# Substitutions in a minibinder against a bacterial DUF1508 protein

The starting design is a 90-residue helical minibinder that lays its first helix across the strands and loops of a bacterial DUF1508 domain-containing protein. All structures and binding outcomes described here are computed predictions, and none comes from an experiment.

Target sequence: MFELYQSENNQKFYFNLKAKNGQIIMSSQGYADKSGAKNGIESCKKNSTDDSKFERKTAKNGKFHFNLKAGNGQIIGSSQMYASEAGMENGIESVKKNAGNAEVKDLTE

Starting binder sequence: SEEAQEQAQVDVLLNHFDVALKKFRKDGDAEAVEDVLEMMLTADISIDVMKELNKNQKKRYIKTFPKDKDLIEKIFDDGLKDIEELEALQ

In silico complex, binder last:
């Protein structure tokens, strides 16, 4: 499920992709308006089935994370840190399985 | 770019701080806030960005929950101490 909300911290619009257990799999950048965030959700759905759109990162501290990228190279969303490469790959598979048909819950009412 | 990558990780943390804020509002869940601060220590961001996030979120939480000022100060001040300890190891 995608959740779209407006952050009280900076007034930007964000979306999260959540697993069935409610965990955040991937978080978006901040968008200036809701239409931008909605376009970002559609870009996520479009690109999430293409493994070449996932950028796999190893941080200096040895932990792992990933980005989902659009065709133009812009980061659509980013994961939290994983302790292992296998954990990161499971997170990527969860995006591939959940994003394309996920409902969008607009919390901005 | 390296700046865009760092901002992407900042946005991940901001989302987690937003979730923790809602849990704190609902249940007084200080552990949810402490968990985000711990998550931040391992994120792929610079020490300077960690300090800035700690400072800004501390101010935000105090403004949102003025009755809990002393607790919030302790949580975020402990978080800052952890960031400073991490900095000393580098």
């Amino acid at each position: 499920m995608f959740e779209l909300y407006q952050s009280e911290n900076n007034q930007k619009f964000y979306f999260n992709l959540k697993a069935k257990n409610g965990q955040i799999i991937m978080s978006s950048q901040g968008y200036a308006d809701k239409s931008g965030a909605k376009n970002g959700i559609e870009s996520c759905k479009k690109n999430s089935t293409d493994d070449s759109k996932f950028e796999r990162k190893t941080a200096k501290n040895g932990k792992f994370h990933f980005n989902l990228k659009a065709g133009n190279g812009q980061i659509i969303g980013s994961s939290q840190m994983y302790a292992s490469e296998a954990g990161m790959e499971n997170g990527i598979e969860s995006v591939k399985k959940n994003a394309g048909n996920a409902e969008v819950k607009d919390l901005t009412e | 770019s390296e700046e865009a990558q760092e901002q992407a990780q900042v946005d991940v943390l901001l989302n987690h701080f937003d979730v923790a804020l809602k849990k704190f509002r609902k249940d007084g869940d200080a552990e949810a806030v402490e968990d985000v601060l711990e998550m931040m220590l391992t994120a792929d961001i610079s020490i300077d960005v960690m300090k800035e996030l700690n400072k800004n979120q501390k101010k935000r939480y105090i403004k949102t929950f003025p009755k809990d000022k002393d607790l919030i100060e302790k949580i975020f001040d402990d978080g800052l101490k952890d960031i400073e300890e991490l900095e000393a190891l580098q």

Along binder helix 1, Asp11, Asn15 and Asp18 hydrogen-bond to a target patch formed by Tyr5, Ser7, Tyr14 and Asn16, while binder Ala8 and Val12 rest against the target stretch from Ile75 to Gln80. Helix 2 reaches target Asn61 and Lys63, and helix 3 meets target Asn9. Each variant is made from the running best and compared with it.

## L14N

Binder Leu14, in helix 1, only grazes target Tyr5, Asn9, Asn10 and Tyr14. The prediction is that L14N weakens binding. Asparagine keeps just a faint contact with target Asn9, and binder Asp11 leaves target Gln29. Leucine may provide useful nonpolar cover beside the tyrosines, or simply favor the helix more.

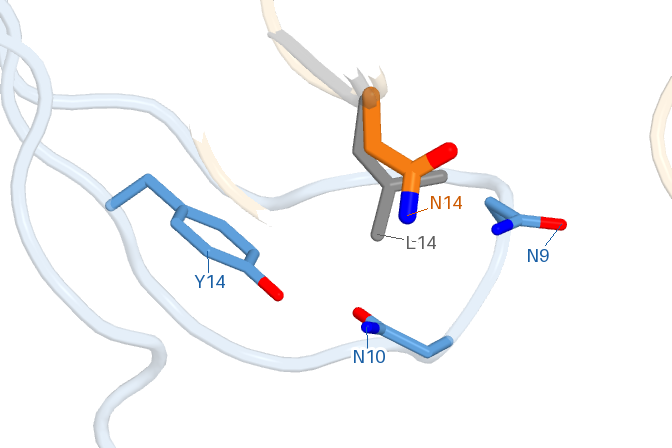
L14N beside target Asn9, Asn10 and Tyr14, with the old side chain gray, the new one orange and target residues blue. In every panel, a dashed line is a polar contact in that particular model; a bond that most other predictions lack is treated as absent in the text.

## L14S/N15D

This variant puts serine at binder position 14 and aspartate in place of Asn15, which hydrogen-bonds to target Tyr5 and Asn16. With both in the binder, predicted affinity falls sharply. No reliable pose emerges, so contacts cannot explain the loss or assign it to either substitution.

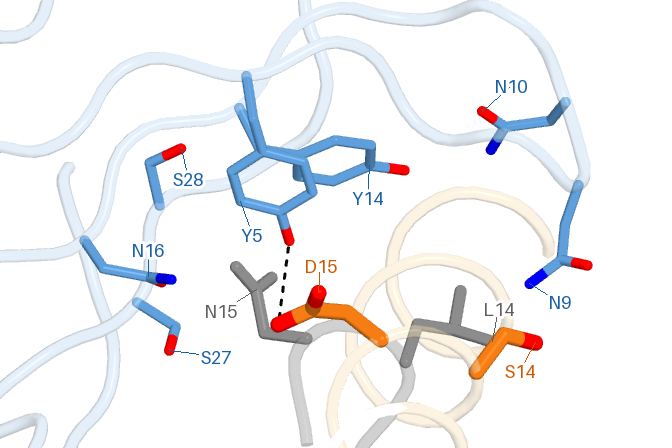
L14S/N15D with target Tyr5, Asn9, Tyr14, Asn16 and Ser27.

## D78E

Binder Asp78, in helix 4, has no lasting contact with the target. Once D78E is introduced, the modelled interaction persists essentially unaltered. Glutamate keeps the charge and likewise stays clear of the target. The starting design remains the running best.

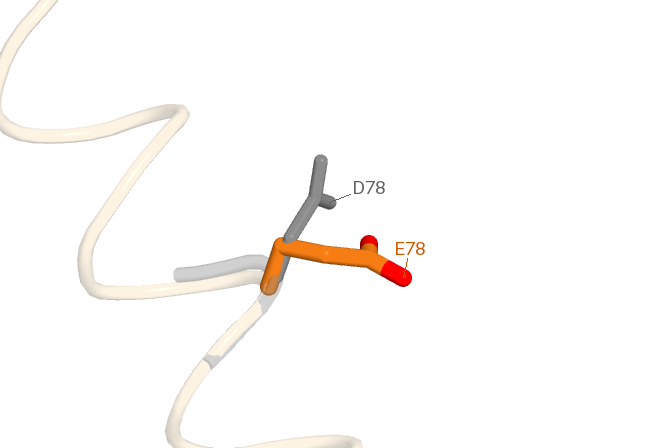
D78E, with no target residue near enough to draw.

## V12I

Binder Val12, in helix 1, lies against target Ser78, Ser79 and Gln80. The V12I variant's predicted engagement with the target intensifies greatly, and it becomes the running best.

The binder shifts, placing Ile12 against target Gln29, Ile75 and Gly77. Binder Asp11 gains a salt bridge to target Lys12 and a backbone hydrogen bond to target Tyr14, while binder Gln5, Ala8 and Gln9 lose contacts. The gain may owe more to this reseating of the helix than to the added carbon itself.

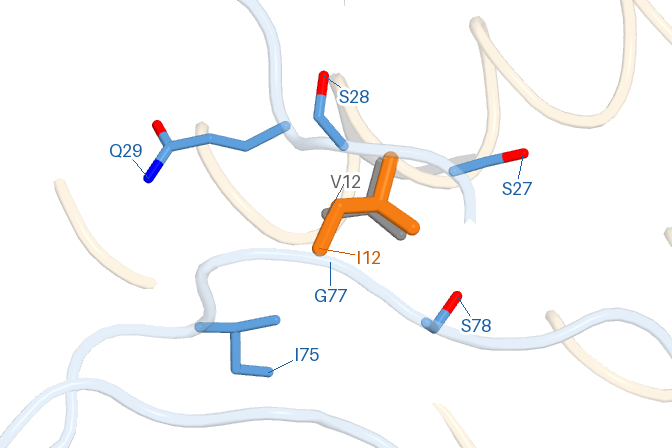
V12I, with the old binder laid onto the new pose, near target Gln29, Ile75, Gly77 and Ser78.

## V19I/E38M

Binder Val19, in helix 1, touches target Ile24, and binder Glu38, in helix 2, rests on target Asn61 and hydrogen-bonds to its backbone. The binder with V19I/E38M is predicted to outbind the running best, and both substitutions are carried forward.

Ile19 and Met38 keep the same partners, without the hydrogen bond. Elsewhere, binder Met39 reaches target Gln80 and binder Asp82 forms a salt bridge with target Lys60. Better nonpolar packing is a plausible cause, although the two contributions cannot be separated.

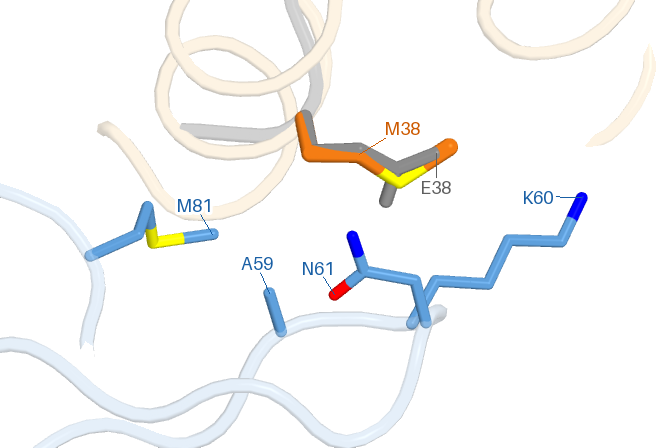
E38M with target Ala59, Lys60, Asn61 and Met81.

## D35N

Binder Asp35, in helix 2, forms a salt bridge with target Lys63 and touches target Met81. D35N is expected to leave binding about unchanged and is not kept. Asparagine hydrogen-bonds to the same lysine and still meets the methionine, suggesting that a similarly shaped neutral group can stand in for the charge.

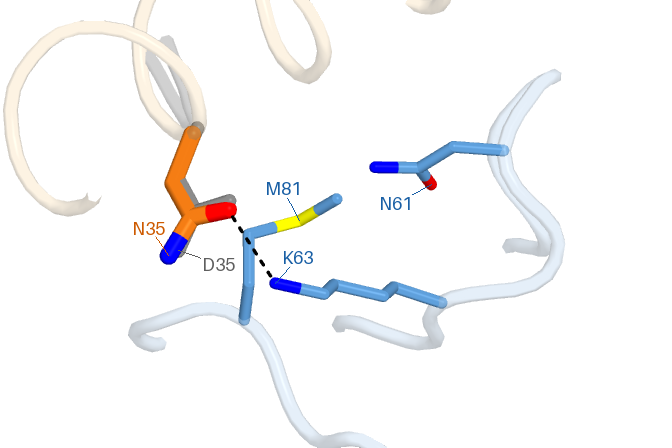
D35N with target Asn61, Lys63 and Met81.

## R60M

Binder Arg60, in helix 3, leans on target Asn9. When methionine takes its place, computed affinity falls. Met60 only brushes that asparagine, and binder Asp18 gains a hydrogen bond to it while losing its packing against target Tyr5. The longer, polar arginine probably suits this loop better.

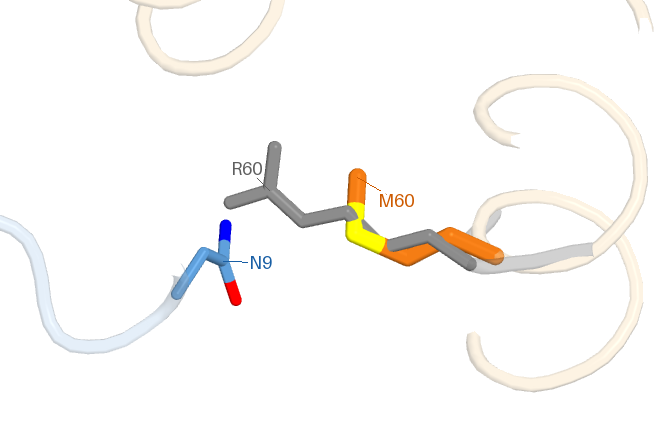
R60M beside target Asn9.

## N15D

Binder Asn15 now lies against target Tyr5 and Tyr14 and hydrogen-bonds to target Tyr5, Asn16 and the Ser28 backbone. Once N15D is introduced alone, the modelled interaction weakens greatly. Of the three bonds, aspartate retains only the one to Tyr5. A carboxylate cannot donate hydrogen bonds as an amide does, and partly burying its charge is probably costly.

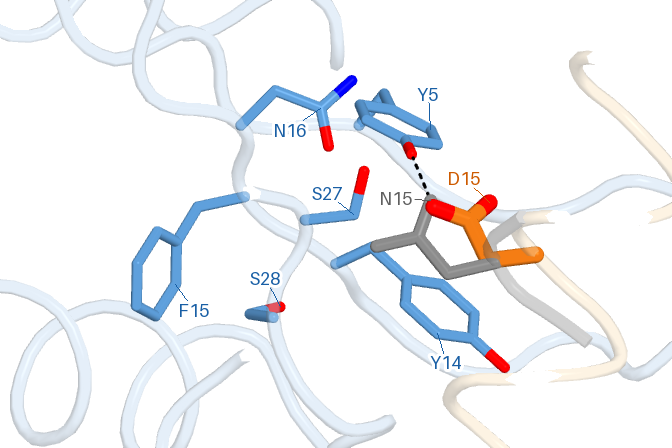
N15D with target Tyr5, Tyr14, Asn16 and Ser28.

## D82Y

Binder Asp82, in helix 4, forms a salt bridge with target Lys60. The D82Y variant's engagement is predicted to fade. Tyrosine lies against the lysine but offers no countercharge, and the salt bridge from binder Glu85 also disappears. This lysine appears to prefer acidic partners.

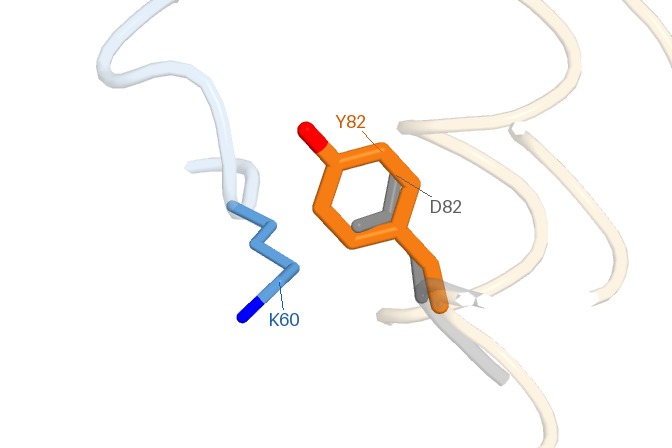
D82Y beside target Lys60.

## Q57S

Binder Gln57, in helix 3, makes only glancing contact with target Asn9 in the current pose. The binder with Q57S roughly matches the running best in predicted binding and is not kept. Serine has no persistent target contact, so the glutamine probably contributes little.

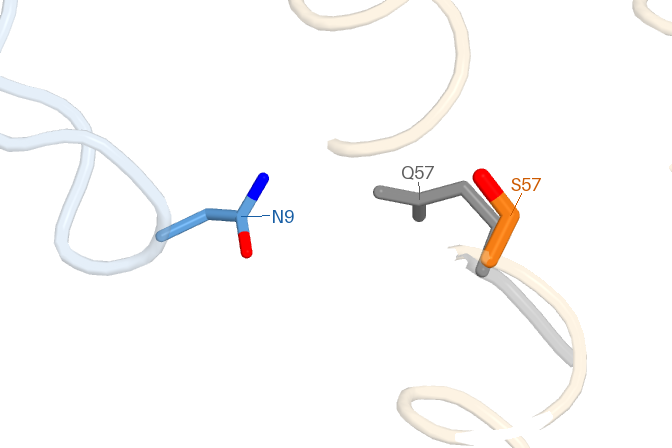
Q57S near target Asn9.

## M39A/E85D

Binder Met39, in helix 2, sits against target His65, Gln80 and Met81, while binder Glu85, in helix 4, pairs with target Lys60. The prediction is that M39A/E85D weakens binding. Ala39 scarcely reaches target His65 and Met81, whereas Asp85 keeps the salt bridge. Lost packing, the shorter acid or both could be responsible.

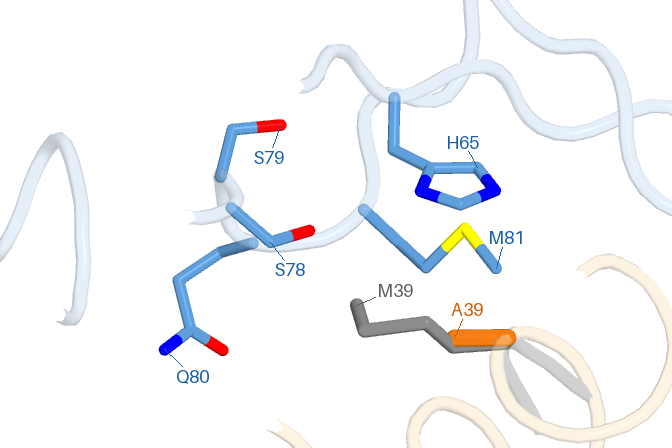
M39A with target His65, Gln80 and Met81.

## Q7I/D35T

Binder Gln7, in helix 1, grazes target Lys12, and binder Asp35 contacts target Lys63 and Met81. With Q7I/D35T in the binder, predicted affinity falls. Ile7 remains peripheral, while Thr35 keeps the methionine contact but loses the lysine that asparagine retained. That loss may matter, as may adding two β-branched residues to helices, but neither substitution is isolated.

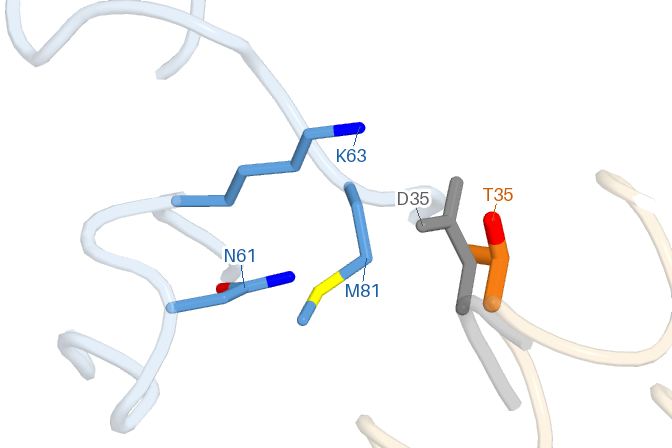
D35T with target Asn61, Lys63 and Met81.

## I12V

Binder Ile12 rests on target Gln29, Ile75 and Gly77, and I12V restores the starting residue. Once it is introduced, the modelled interaction strengthens, giving a new running best.

Val12 stays on target Gln29 and Ile75 instead of returning to its original partners. Binder Gln5, Ala8 and Gln9 gain contacts with target Asn72, Gln74 and Ile75, respectively. With Ile19 and Met38 present, the binder seems to hold the shifted pose without Ile12, and the smaller valine may let the start of the helix settle closer.

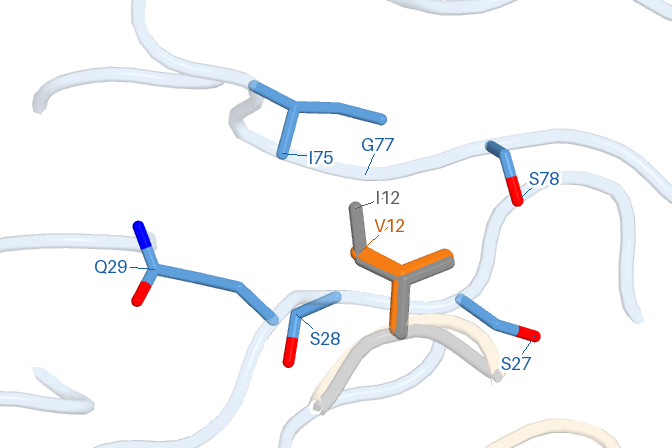
I12V with target Gln29, Ile75, Gly77 and Ser78.

## N15Q

N15Q lengthens by one carbon the binder side chain that bonds to target Tyr5, Asn16 and the Ser28 backbone. The variant's predicted engagement fades sharply. Glutamine keeps the latter two bonds but loses the first, and the pose shifts, taking binder Gln5 and Ala8 off their previous partners. The site appears to need the amide at asparagine's reach.

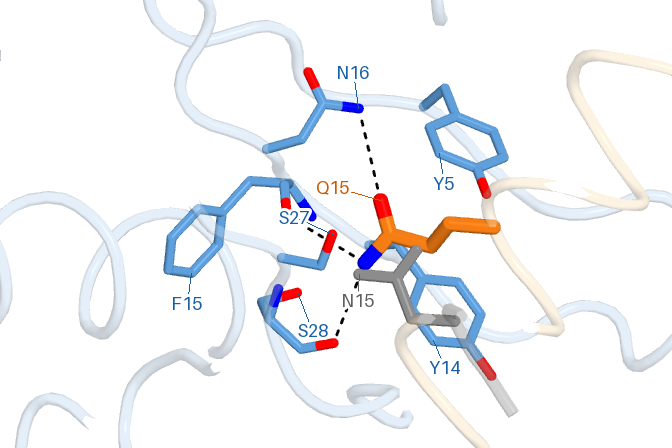
N15Q with target Tyr5, Tyr14, Asn16, Ser27 and Ser28.

## D11P

Binder Asp11 forms a salt bridge with target Lys12, touches target Gln29 and Gly30, and bonds through its backbone to target Tyr14. The binder with D11P is predicted to underperform the running best by a wide margin. Proline keeps the backbone bond and the Gln29 contact but loses the rest. The missing charge probably matters, and proline may also strain helix 1.

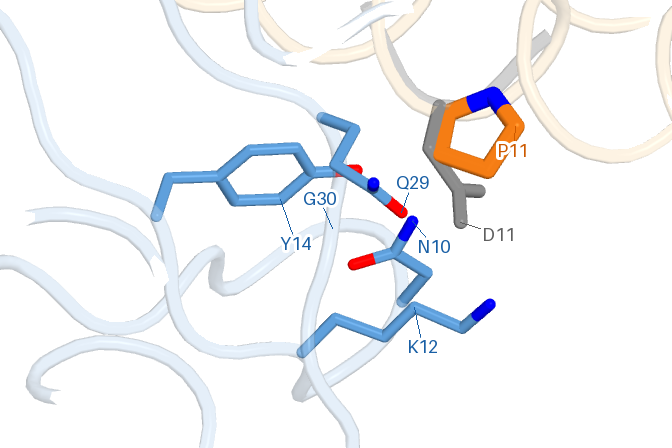
D11P with target Lys12, Tyr14, Gln29 and Gly30.

## D35H/M39E

In helix 2, binder Asp35 pairs with target Lys63, and binder Met39 lies against target His65 and Met81. D35H/M39E is expected to weaken binding greatly. His35 hydrogen-bonds to the lysine, while Glu39 trades its packing for a hydrogen bond to target Ser78. A charge on this partly nonpolar patch may be unfavorable, though the bulkier histidine could also contribute.

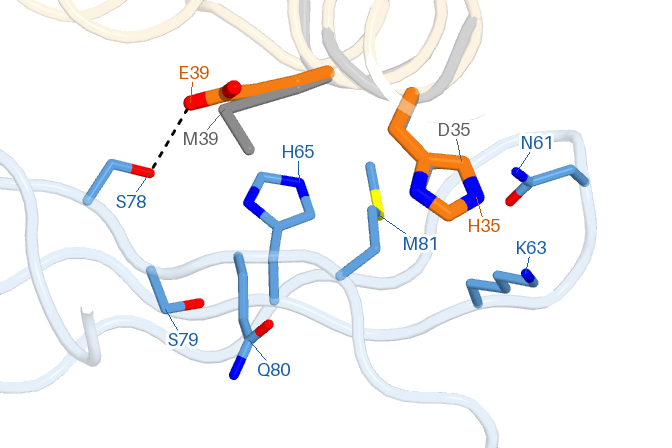
D35H/M39E with target Lys63, His65, Ser78 and Met81.

## T42D

Binder Thr42, in helix 2, touches target Ala59 and hydrogen-bonds to target His65 and, through its own backbone, target Lys57. When aspartate replaces it, computed affinity holds, and the running best stays. Both hydrogen bonds survive while the packing rearranges, which may explain the tolerance.

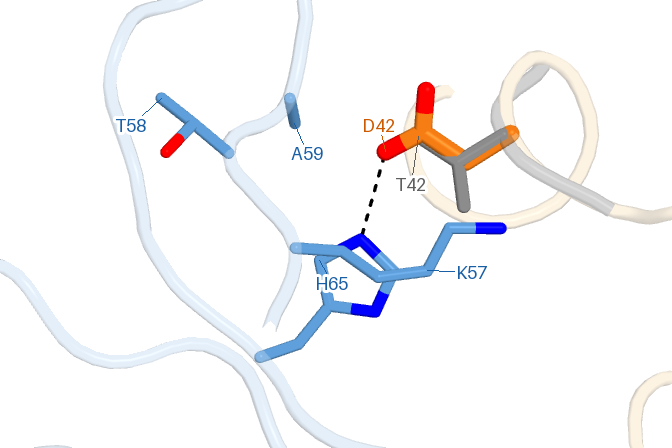
T42D with target Lys57, Ala59 and His65.

## D11F

D11F puts an aromatic ring in place of binder Asp11, the salt-bridge partner of target Lys12. Once it is introduced, the modelled interaction weakens greatly. Phenylalanine still touches target Lys12, Gln29 and Gly30 and keeps the backbone bond to target Tyr14. Like proline, it lacks the salt bridge, suggesting that packing cannot replace the charge here.

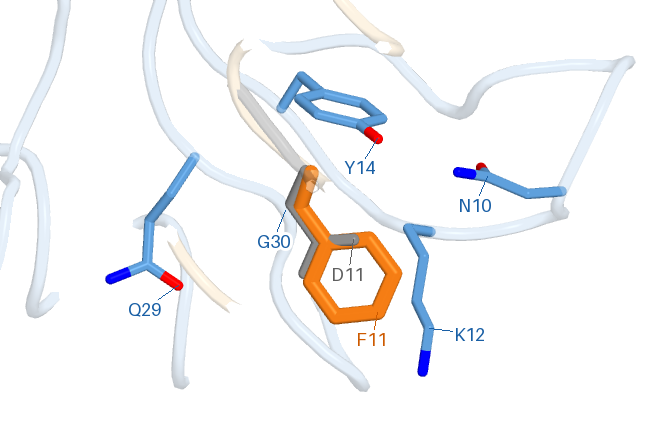
D11F with target Lys12, Tyr14, Gln29 and Gly30.

## M39A

Binder Met39, which rests on target His65 and Met81, is now shortened on its own. The M39A variant's predicted engagement remains about steady, and it is not kept. Alanine only skims both residues, so this packing seems dispensable. That casts suspicion on E85D in the earlier pair, although that binder carried Ile12 and its Met39 also touched target Gln80.

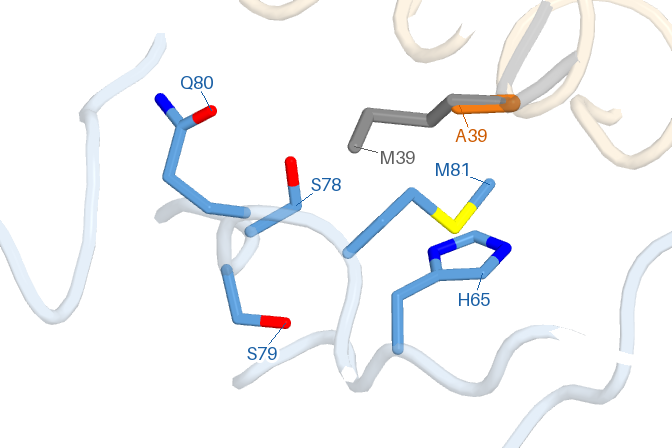
M39A with target His65, Ser78, Gln80 and Met81.

## The overall best: V19I/E38M

The best design differs from the start only by V19I/E38M, since position 12 returns to valine. It is predicted to bind far better than the starting design, and its interface is modelled with confidence.

Final binder sequence: SEEAQEQAQVDVLLNHFDIALKKFRKDGDAEAVEDVLMMMLTADISIDVMKELNKNQKKRYIKTFPKDKDLIEKIFDDGLKDIEELEALQ

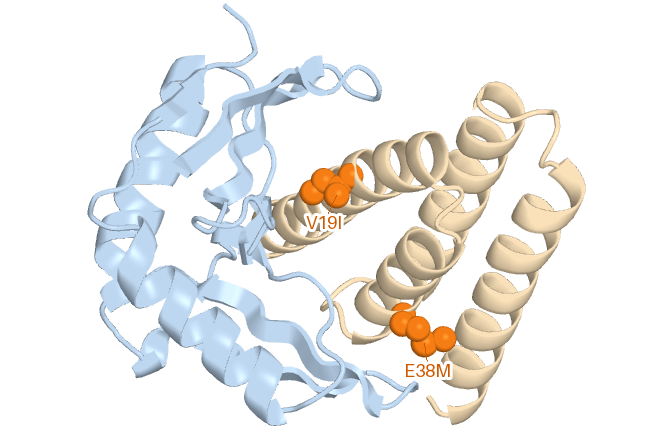
The final complex, with the target pale blue, the binder pale orange and the V19I/E38M side chains as orange spheres.

## What the predictions favor

The predictions favor a helix with precisely placed polar groups. Binder position 15 calls for asparagine, which bonds to target Tyr5, Asn16 and the Ser28 backbone, and position 11 for aspartate opposite target Lys12. Binder Asp18 extends this network to target Ser7, though no variant tests it. Position 12 suits a branched nonpolar residue against target Gln29 and Ile75, with the better size depending on the rest of the binder.

Around this core, the favored binder carries Ile19 and Met38 together against target Ile24 and Asn61, Leu14 and Arg60 near target Asn9, and the acids Asp82 and Glu85 at target Lys60. Position 35 accepts aspartate or asparagine facing target Lys63. Binder Ala39, Asp42, Ser57 and Glu78 are each tolerated without predicted gain.

The changes to avoid most are charging or lengthening binder Asn15, replacing Asp11 with proline or an aromatic ring, and combining His35 with Glu39. Smaller predicted losses follow Asn14, Met60, Tyr82 and the pairs M39A/E85D and Q7I/D35T.